Tuning a nanobody against a helical site on a Bacillota SIS domain protein

A helical surface that mixes charged side chains with exposed aromatic and aliphatic ones poses an awkward problem: a binder has to cover the greasy parts without burying the charges unpartnered. The target here, an SIS domain-containing protein from Bacillota, presented such a surface to a nanobody (VHH). All the complexes were modelled, so both the contacts and the binding outcomes are predictions rather than measurements.

Target sequence: MEKEIILRITHAKVKFTYVEEQIAEYFLSNREPRSINELSKLLCVSPASITRFCKKIGLNNYKELMYLYSEHLKENNGIRSNKISSDLQNSYFKIFNNIDTNFDRDKIEKICEAIHNNRFMHIFALGLSATAAQDFKFRFSRMGKLVEVIYDKEAIEMASTLIKEDDLVFIFTLRGNKHLQKCAKLLREKGANIILITGNRNSKIVEYSDISVITDNLSGEESTGMISAQIPILIQIDLIHYYYVRKYSEVLDEWVSTEKVFNK

Starting nanobody: EVQLVESGGGLVQPGGSLTLSCAASGFTVSSNLMAWYRQAPGKKRELVAFIDSDGYKNYMDSVKGRFTISRDNAKNSVYLQMNSLRAEDTAVYYCAAFNLGLGSISWGQGTLVTVSS

Computed backbone of the complex, before any changes:
């Protein structure tokens, strides 16, 4: 099966000499196709070096490289592409990698324990974080939990004054803000159990929280700006839900019992 | 169309063994939490064992050490090896697929296991 020329170059890259890196950069930059002699002259490398490069990336000769490269350029220059851009794909990979790097299974399991020990819980969240909180509510309601999502600034402030000692309160906020920070301080003073999901490790909300999960903040240099602020939070919800079911298998029976409601 | 088809049930003496099979179509077993449930006459349907997408396995206390759940991704199938069977294991056994992302459950038709002298 044909592989894209970019994949072949990337897979071999750790083995490249300086000369081979120069040749690779020409093709990674989507530059104009050239004959082996023209490329040799342009890059100040021998045709033999170009042939060795082809073999190092798993091709027999430059003709095969040019065939694959020409197909690659056609895809990039077409009126319409059936492929998601590499920039957007890389942005998703960066999110997953950052979350994996910060993954702490013990924290996730402690969150699951907190959920398991509480029938009622609140989620304070604004904007797109509140949309992600509705997904949490739906999934854990099937597990027998009563989840109240509060997504209005004034309603969050009001609810903060009504929270009692040992109440379980989640805060979802990618960036953190002063209103949620003020509420988190009050919740701490009231003795609530506070679980935070945030992309901002430097937020003061972290200081008030019993458990903080740091997710991707979507602000990396490689971010395209096209990815919804929900995504980094939804990934954490997936992880919490997955490990919750694994740890407390009896909650599957709660899920089964709700089946009749959805199969009417 | 999602389908789960159980097989391997039957009559067996106490202390005997049976292997239940669940063949899936319309979805991939490795992408779901796959479970065996059982329902004895007059009883609620109860979870027996599950295997999740990572291969993690869980068992109800009364079957630990006697039953083994397993998955064959190439055949898109899930199995329940039942050893040291007891009369209390008599039930209709159901294969279930829990899609955690979609929030849905798919059920098989069930296969009867009778443990009797």

Numbering runs sequentially along each chain and follows no antibody scheme. In the starting model, the nanobody's CDR2 faced target Y242, R246 and S249, while CDR3 lay across target H241, Y242, L252, W255 and V256 and reached R142 and E259. CDR1 and several framework residues added further contacts. Each design was made from the running best, initially this starting nanobody, and compared with it.

1. With L100S and G103F in CDR3, the nanobody was predicted to bind more weakly. L100 had rested against target H241, Y242 and W255, whereas the small serine reached only W255. F103 kept the backbone hydrogen bond to target R142 and added packing on F138 and R139. The new aromatic contacts may not have repaid the loss of the leucine, though either swap could have been responsible. Neither was kept.

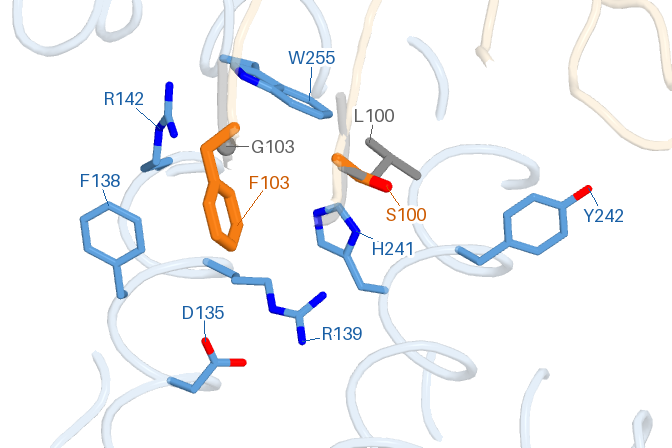
Binder swaps G103F and L100S near target F138, R139, R142, H241, Y242 and W255, with old side chains in gray, new ones in orange and target residues in blue. These views use one predicted model apiece and draw its polar contacts as dashes; the text goes by what most predictions agree on, which may be fewer bonds.

2. D52G and Y56D in CDR2 gave a design predicted to bind much more weakly. D52 had hydrogen-bonded to target Y242 and packed against it, and Y56 had lain against target R246. The variant could not be placed reliably, so its contacts were unknown. Aspartate might seem a natural partner for arginine, but it lacks the broad face that a ring offers.

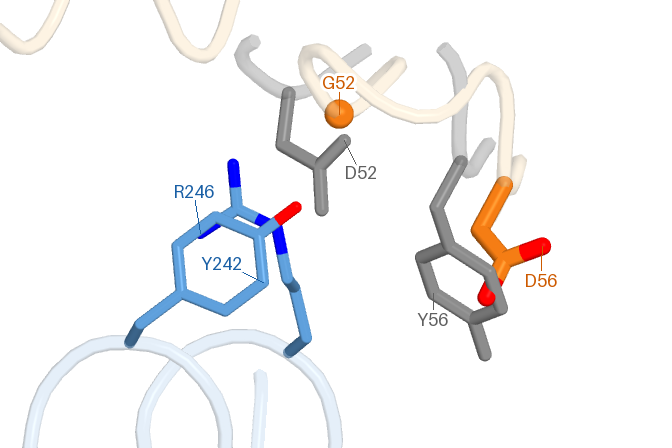
Binder swaps D52G and Y56D beside target Y242 and R246.

3. Pairing F50V in CDR2 with I105K in CDR3 left predicted binding about the same. V50 still touched target S249 but no longer reached L252. K105 preserved the packing on target W255 and V256 and formed a salt bridge with E259, as suits a hydrocarbon stem with a charged tip. Elsewhere, binder L100 shifted from target Y242 toward V245 and L252, and binder Y37 and D52 lost some packing. Gains and losses may have cancelled, and the running best stayed unchanged.

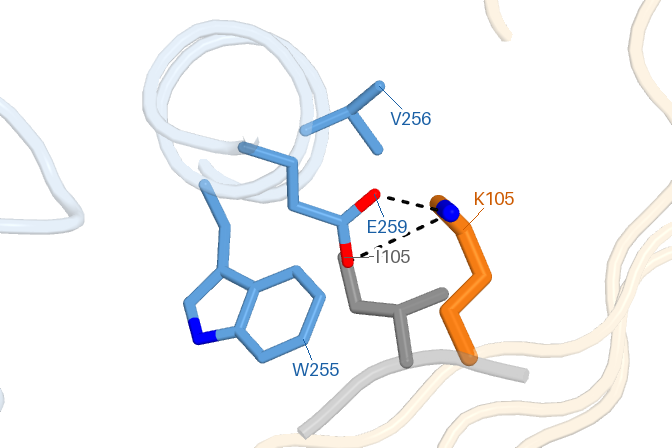
Binder swap I105K with target W255, V256 and E259.

4. The design carrying N58H in CDR2 and F98G in CDR3 was predicted to bind far more weakly. N58 had hydrogen-bonded to target S249, and F98 had covered target L252, W255 and V256. No dependable complex emerged. Stripping a ring from that hydrophobic patch was a plausible cause, but the histidine's share could not be separated.

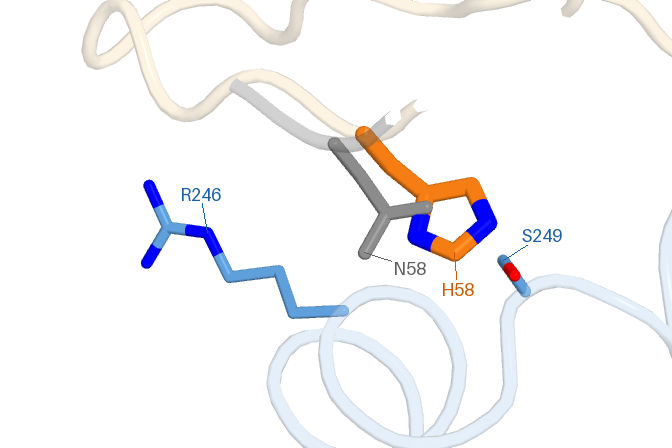
Binder swap N58H near target R246 and S249.

5. After F98S and I105N, both in CDR3, the nanobody was predicted to bind more weakly. S98 retained only target W255, giving up L252 and V256, while N105 held target W255 and E259 but lost V256. Binder L47 and Y56 picked up hydrogen bonds, and binder Y37 lost its bond to target D253. The polar replacements probably left the hydrophobic patch poorly covered.

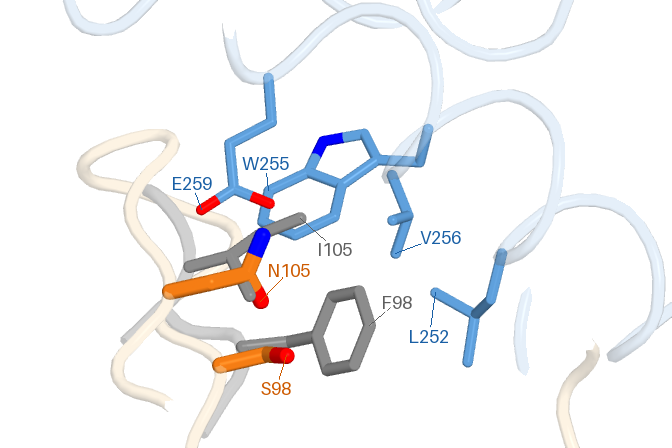
Binder swaps I105N and F98S against target L252, W255, V256 and E259.

6. D52S came with D54G in CDR2, and the result was predicted to bind much more weakly. Both aspartates had hydrogen-bonded to target Y242 and packed against it, and D54 had also formed a salt bridge with target R246. The variant's binding geometry was uncertain. Removing both carboxylates without adding any packing surface likely undid this loop's hold.

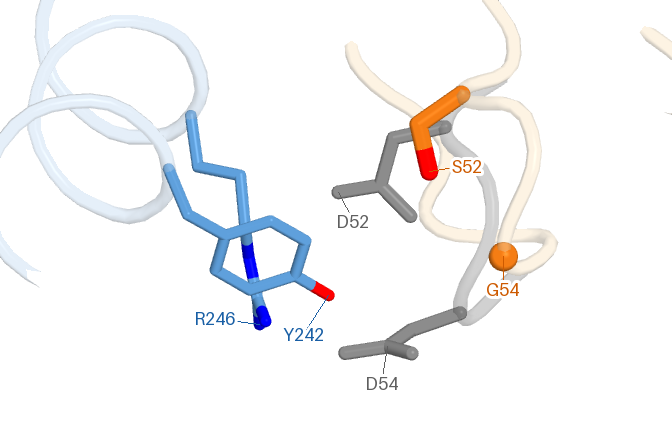
Binder swaps D54G and D52S next to target Y242 and R246.

7. Combining G103W and I105R in CDR3 produced a nanobody predicted to bind far more weakly. G103 had bonded through its backbone to target R142, and I105 had packed on target W255, V256 and E259. There was no trustworthy model of the new contacts. Since design 3 had tolerated a positive charge at 105, suspicion fell more on the bulky tryptophan, although arginine need not behave like lysine.

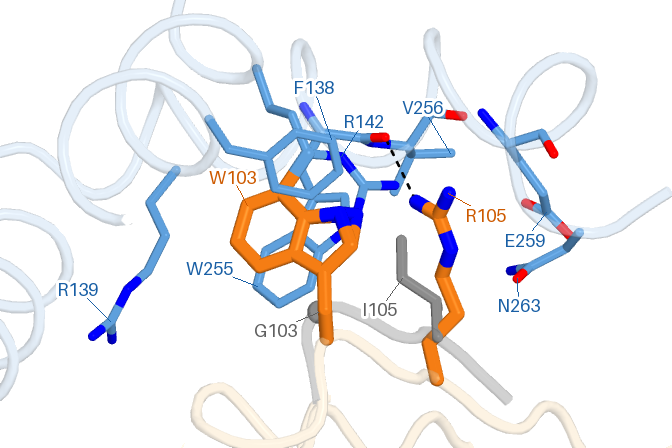
Binder swaps I105R and G103W among target F138, R139, R142, W255, V256 and E259.

8. With Y56R in CDR2 and L100I in CDR3, the design was predicted to bind much more weakly. It had no well-defined placement, leaving only the old contacts as clues. Arginine at 56 may have been repelled by target R246, where the tyrosine had packed. Isoleucine branches closer to the backbone than leucine and may have fitted less well against target H241, Y242 and W255.

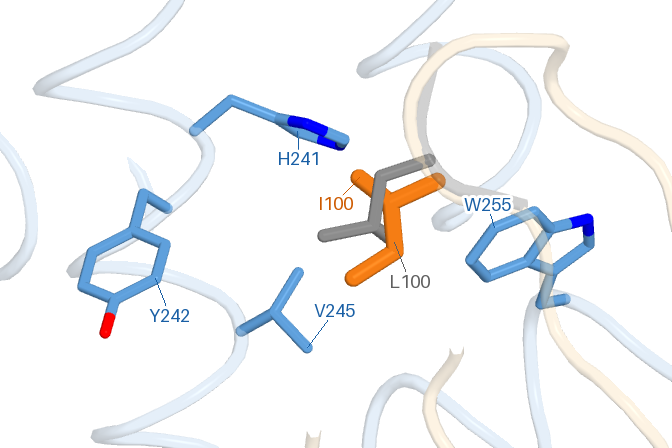
Binder swap L100I with target H241, Y242, V245 and W255.

9. A design with D52W in CDR2 and N99L in CDR3 was predicted to bind far more weakly. The swaps replaced an aspartate bonded to target Y242 and an asparagine that only grazed target W255. Without a credible new complex, the contacts did not explain the size of the drop. N99 might have helped to shape its loop.

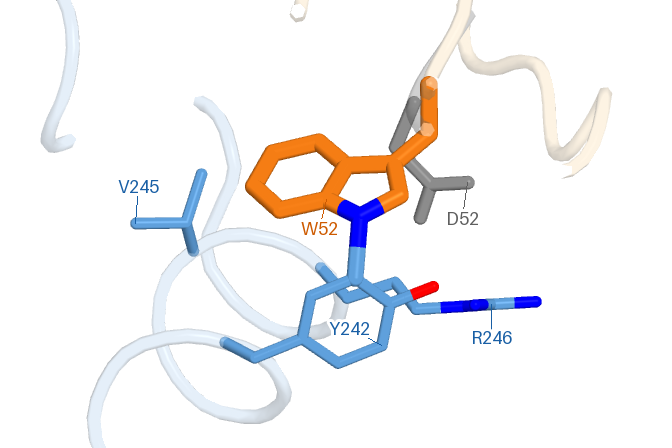
Binder swap D52W near target Y242, V245 and R246.

10. When D52W was paired with L100Q, the nanobody was predicted to bind more weakly. W52 kept a hydrogen bond and packing with target Y242 and also reached V245. Q100 hydrogen-bonded to target H241 and still touched W255, but lost Y242. Binder Y37 also lost its bond to target D253. Tryptophan could thus be accommodated at 52, which hinted that N99L had contributed to the larger drop in design 9.

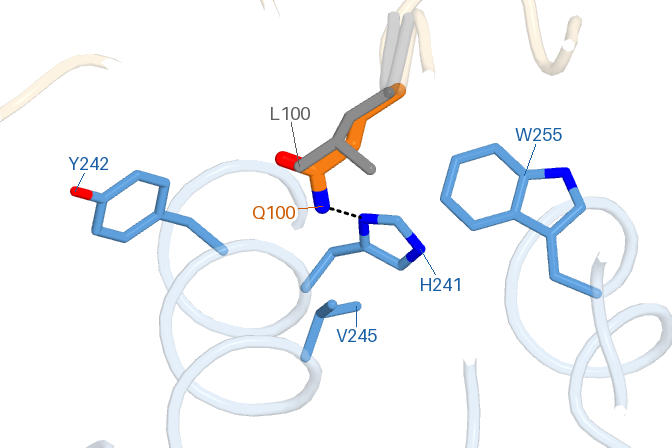
Binder swap L100Q beside target H241, Y242, V245 and W255.

11. F50S and Y56F in CDR2 gave a design predicted to bind more tightly. F50 had packed on target S249 and L252, whereas S50 merely brushed S249. F56 kept a ring against target R246, suggesting that the tyrosine hydroxyl was dispensable. Binder S53 gained a hydrogen bond to target Y242, and binder N58 traded its bond to target S249 for packing. Less bulk at 50 may have let CDR2 settle differently, but neither swap was tested alone. Both were carried forward in the new running best.

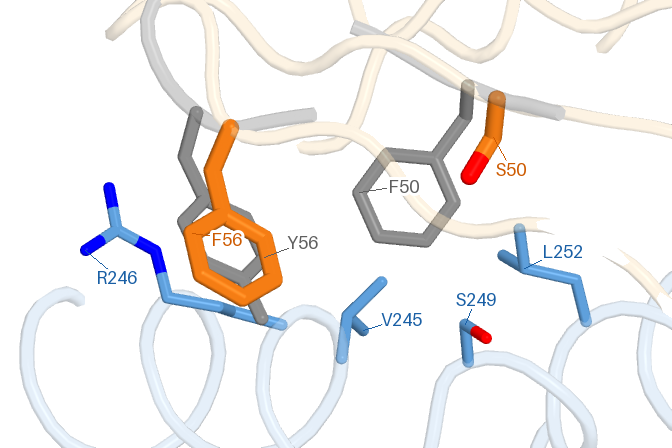
Binder swaps F50S and Y56F with target V245, R246, S249 and L252.

12. On that background, F56N in CDR2 and G103A in CDR3 yielded a nanobody predicted to bind much more weakly. In the running best, F56 had leaned on target R246, while G103 had only skimmed target R142, W255 and E259. The variant could not be positioned with confidence. Losing the ring, restricting a flexible glycine, or both could have accounted for the result.

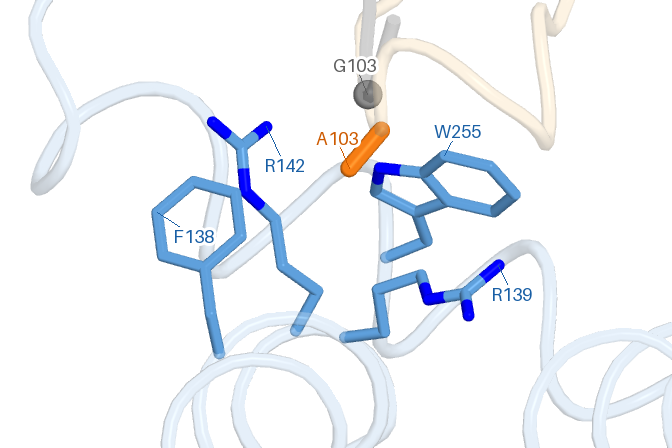
Binder swap G103A near target F138, R139, R142 and W255.

13. D52T in CDR2 and L100H in CDR3 made little difference to predicted binding. In the running best, D52 had formed a salt bridge with target R246, which T52 replaced with packing. H100 stayed against target H241 and Y242, exchanged W255 for V245, and hydrogen-bonded to H241 and, through the backbone, R139. Binder S53 lost its bond to target Y242, while binder G103 gained a backbone bond to target W255. The trades appeared to balance, and neither swap was kept.

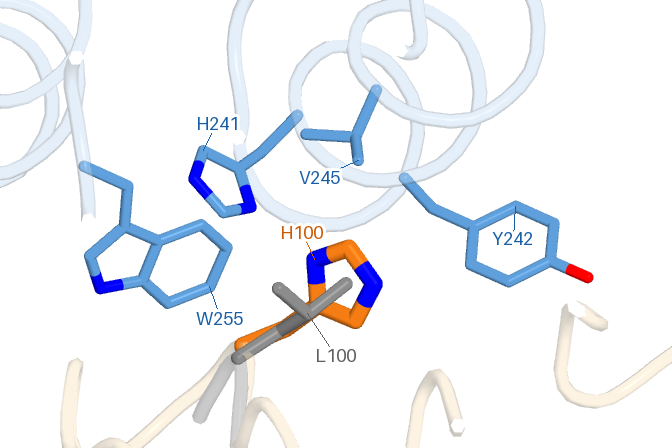
Binder swap L100H among target H241, Y242, V245 and W255.

14. With N99G and L100I side by side in CDR3, the design was predicted to bind far more weakly. N99 had made only glancing contact with target W255, and L100 had packed on target H241, Y242 and W255. No reliable pose was obtained. The result echoed designs 8 and 9, so altered loop shape and a poor isoleucine fit both remained possible explanations.

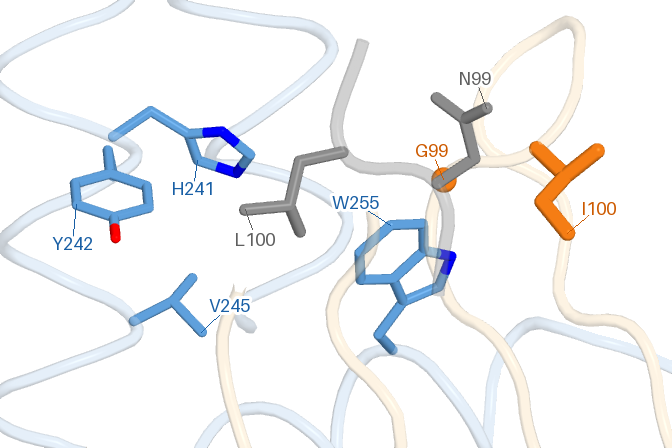
Binder swaps L100I and N99G, laid onto the earlier design's pose, with target H241, Y242, V245 and W255.

15. After D52I and S53D in CDR2, the nanobody was predicted to bind more tightly. I52 gave up the salt bridge to target R246 and packed on both Y242 and R246. D53 kept the serine's hydrogen bond to target Y242 and added packing there. Binder D54 let go of that tyrosine but was salt-bridged to target R246. The loop seemed to divide the work well, with a hydrophobic residue for packing and a carboxylate for each polar partner. Both swaps were kept, though their separate effects were unknown.

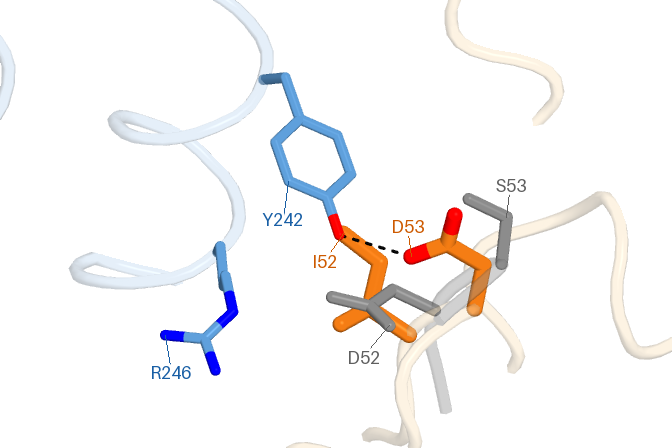
Binder swaps D52I and S53D beside target Y242 and R246.

Design 15 was the overall best. It carried F50S, D52I, S53D and Y56F, all in CDR2, and was predicted to bind more tightly than the starting nanobody, with moderate confidence in its modelled interface.

Final nanobody: EVQLVESGGGLVQPGGSLTLSCAASGFTVSSNLMAWYRQAPGKKRELVASIIDDGFKNYMDSVKGRFTISRDNAKNSVYLQMNSLRAEDTAVYYCAAFNLGLGSISWGQGTLVTVSS

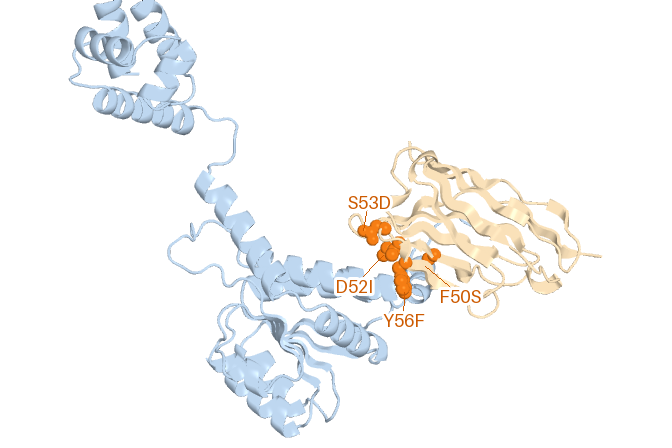
The whole final complex, with the target in pale blue, the binder in pale orange and side chains that differ from the start as orange spheres.

Because the swaps came in pairs, the preferences at single positions are inferences. In CDR2, the predictions favored an aromatic ring at 56 against target R246, isoleucine at 52 against target Y242 and R246, and aspartates at 53 and 54 to partner those same residues. A small side chain sufficed at 50, and binder N58 supplied hydrogen bonds to target S249 and the R246 backbone.

Across target L252, W255 and V256, the predictions favored hydrophobic cover from binder F98 and I105, supported by binder L33, Y37 and W107, with Y37 also bonding to target D253. Lysine was tolerated at 105, next to target E259. Position 100, facing target H241, suited leucine and tolerated histidine, whereas designs with serine, glutamine or isoleucine there fell behind. The predictions also went against every design that shrank binder F98, removed the ring at 56, or replaced N99 or G103, so even lightly contacting CDR3 residues deserve caution.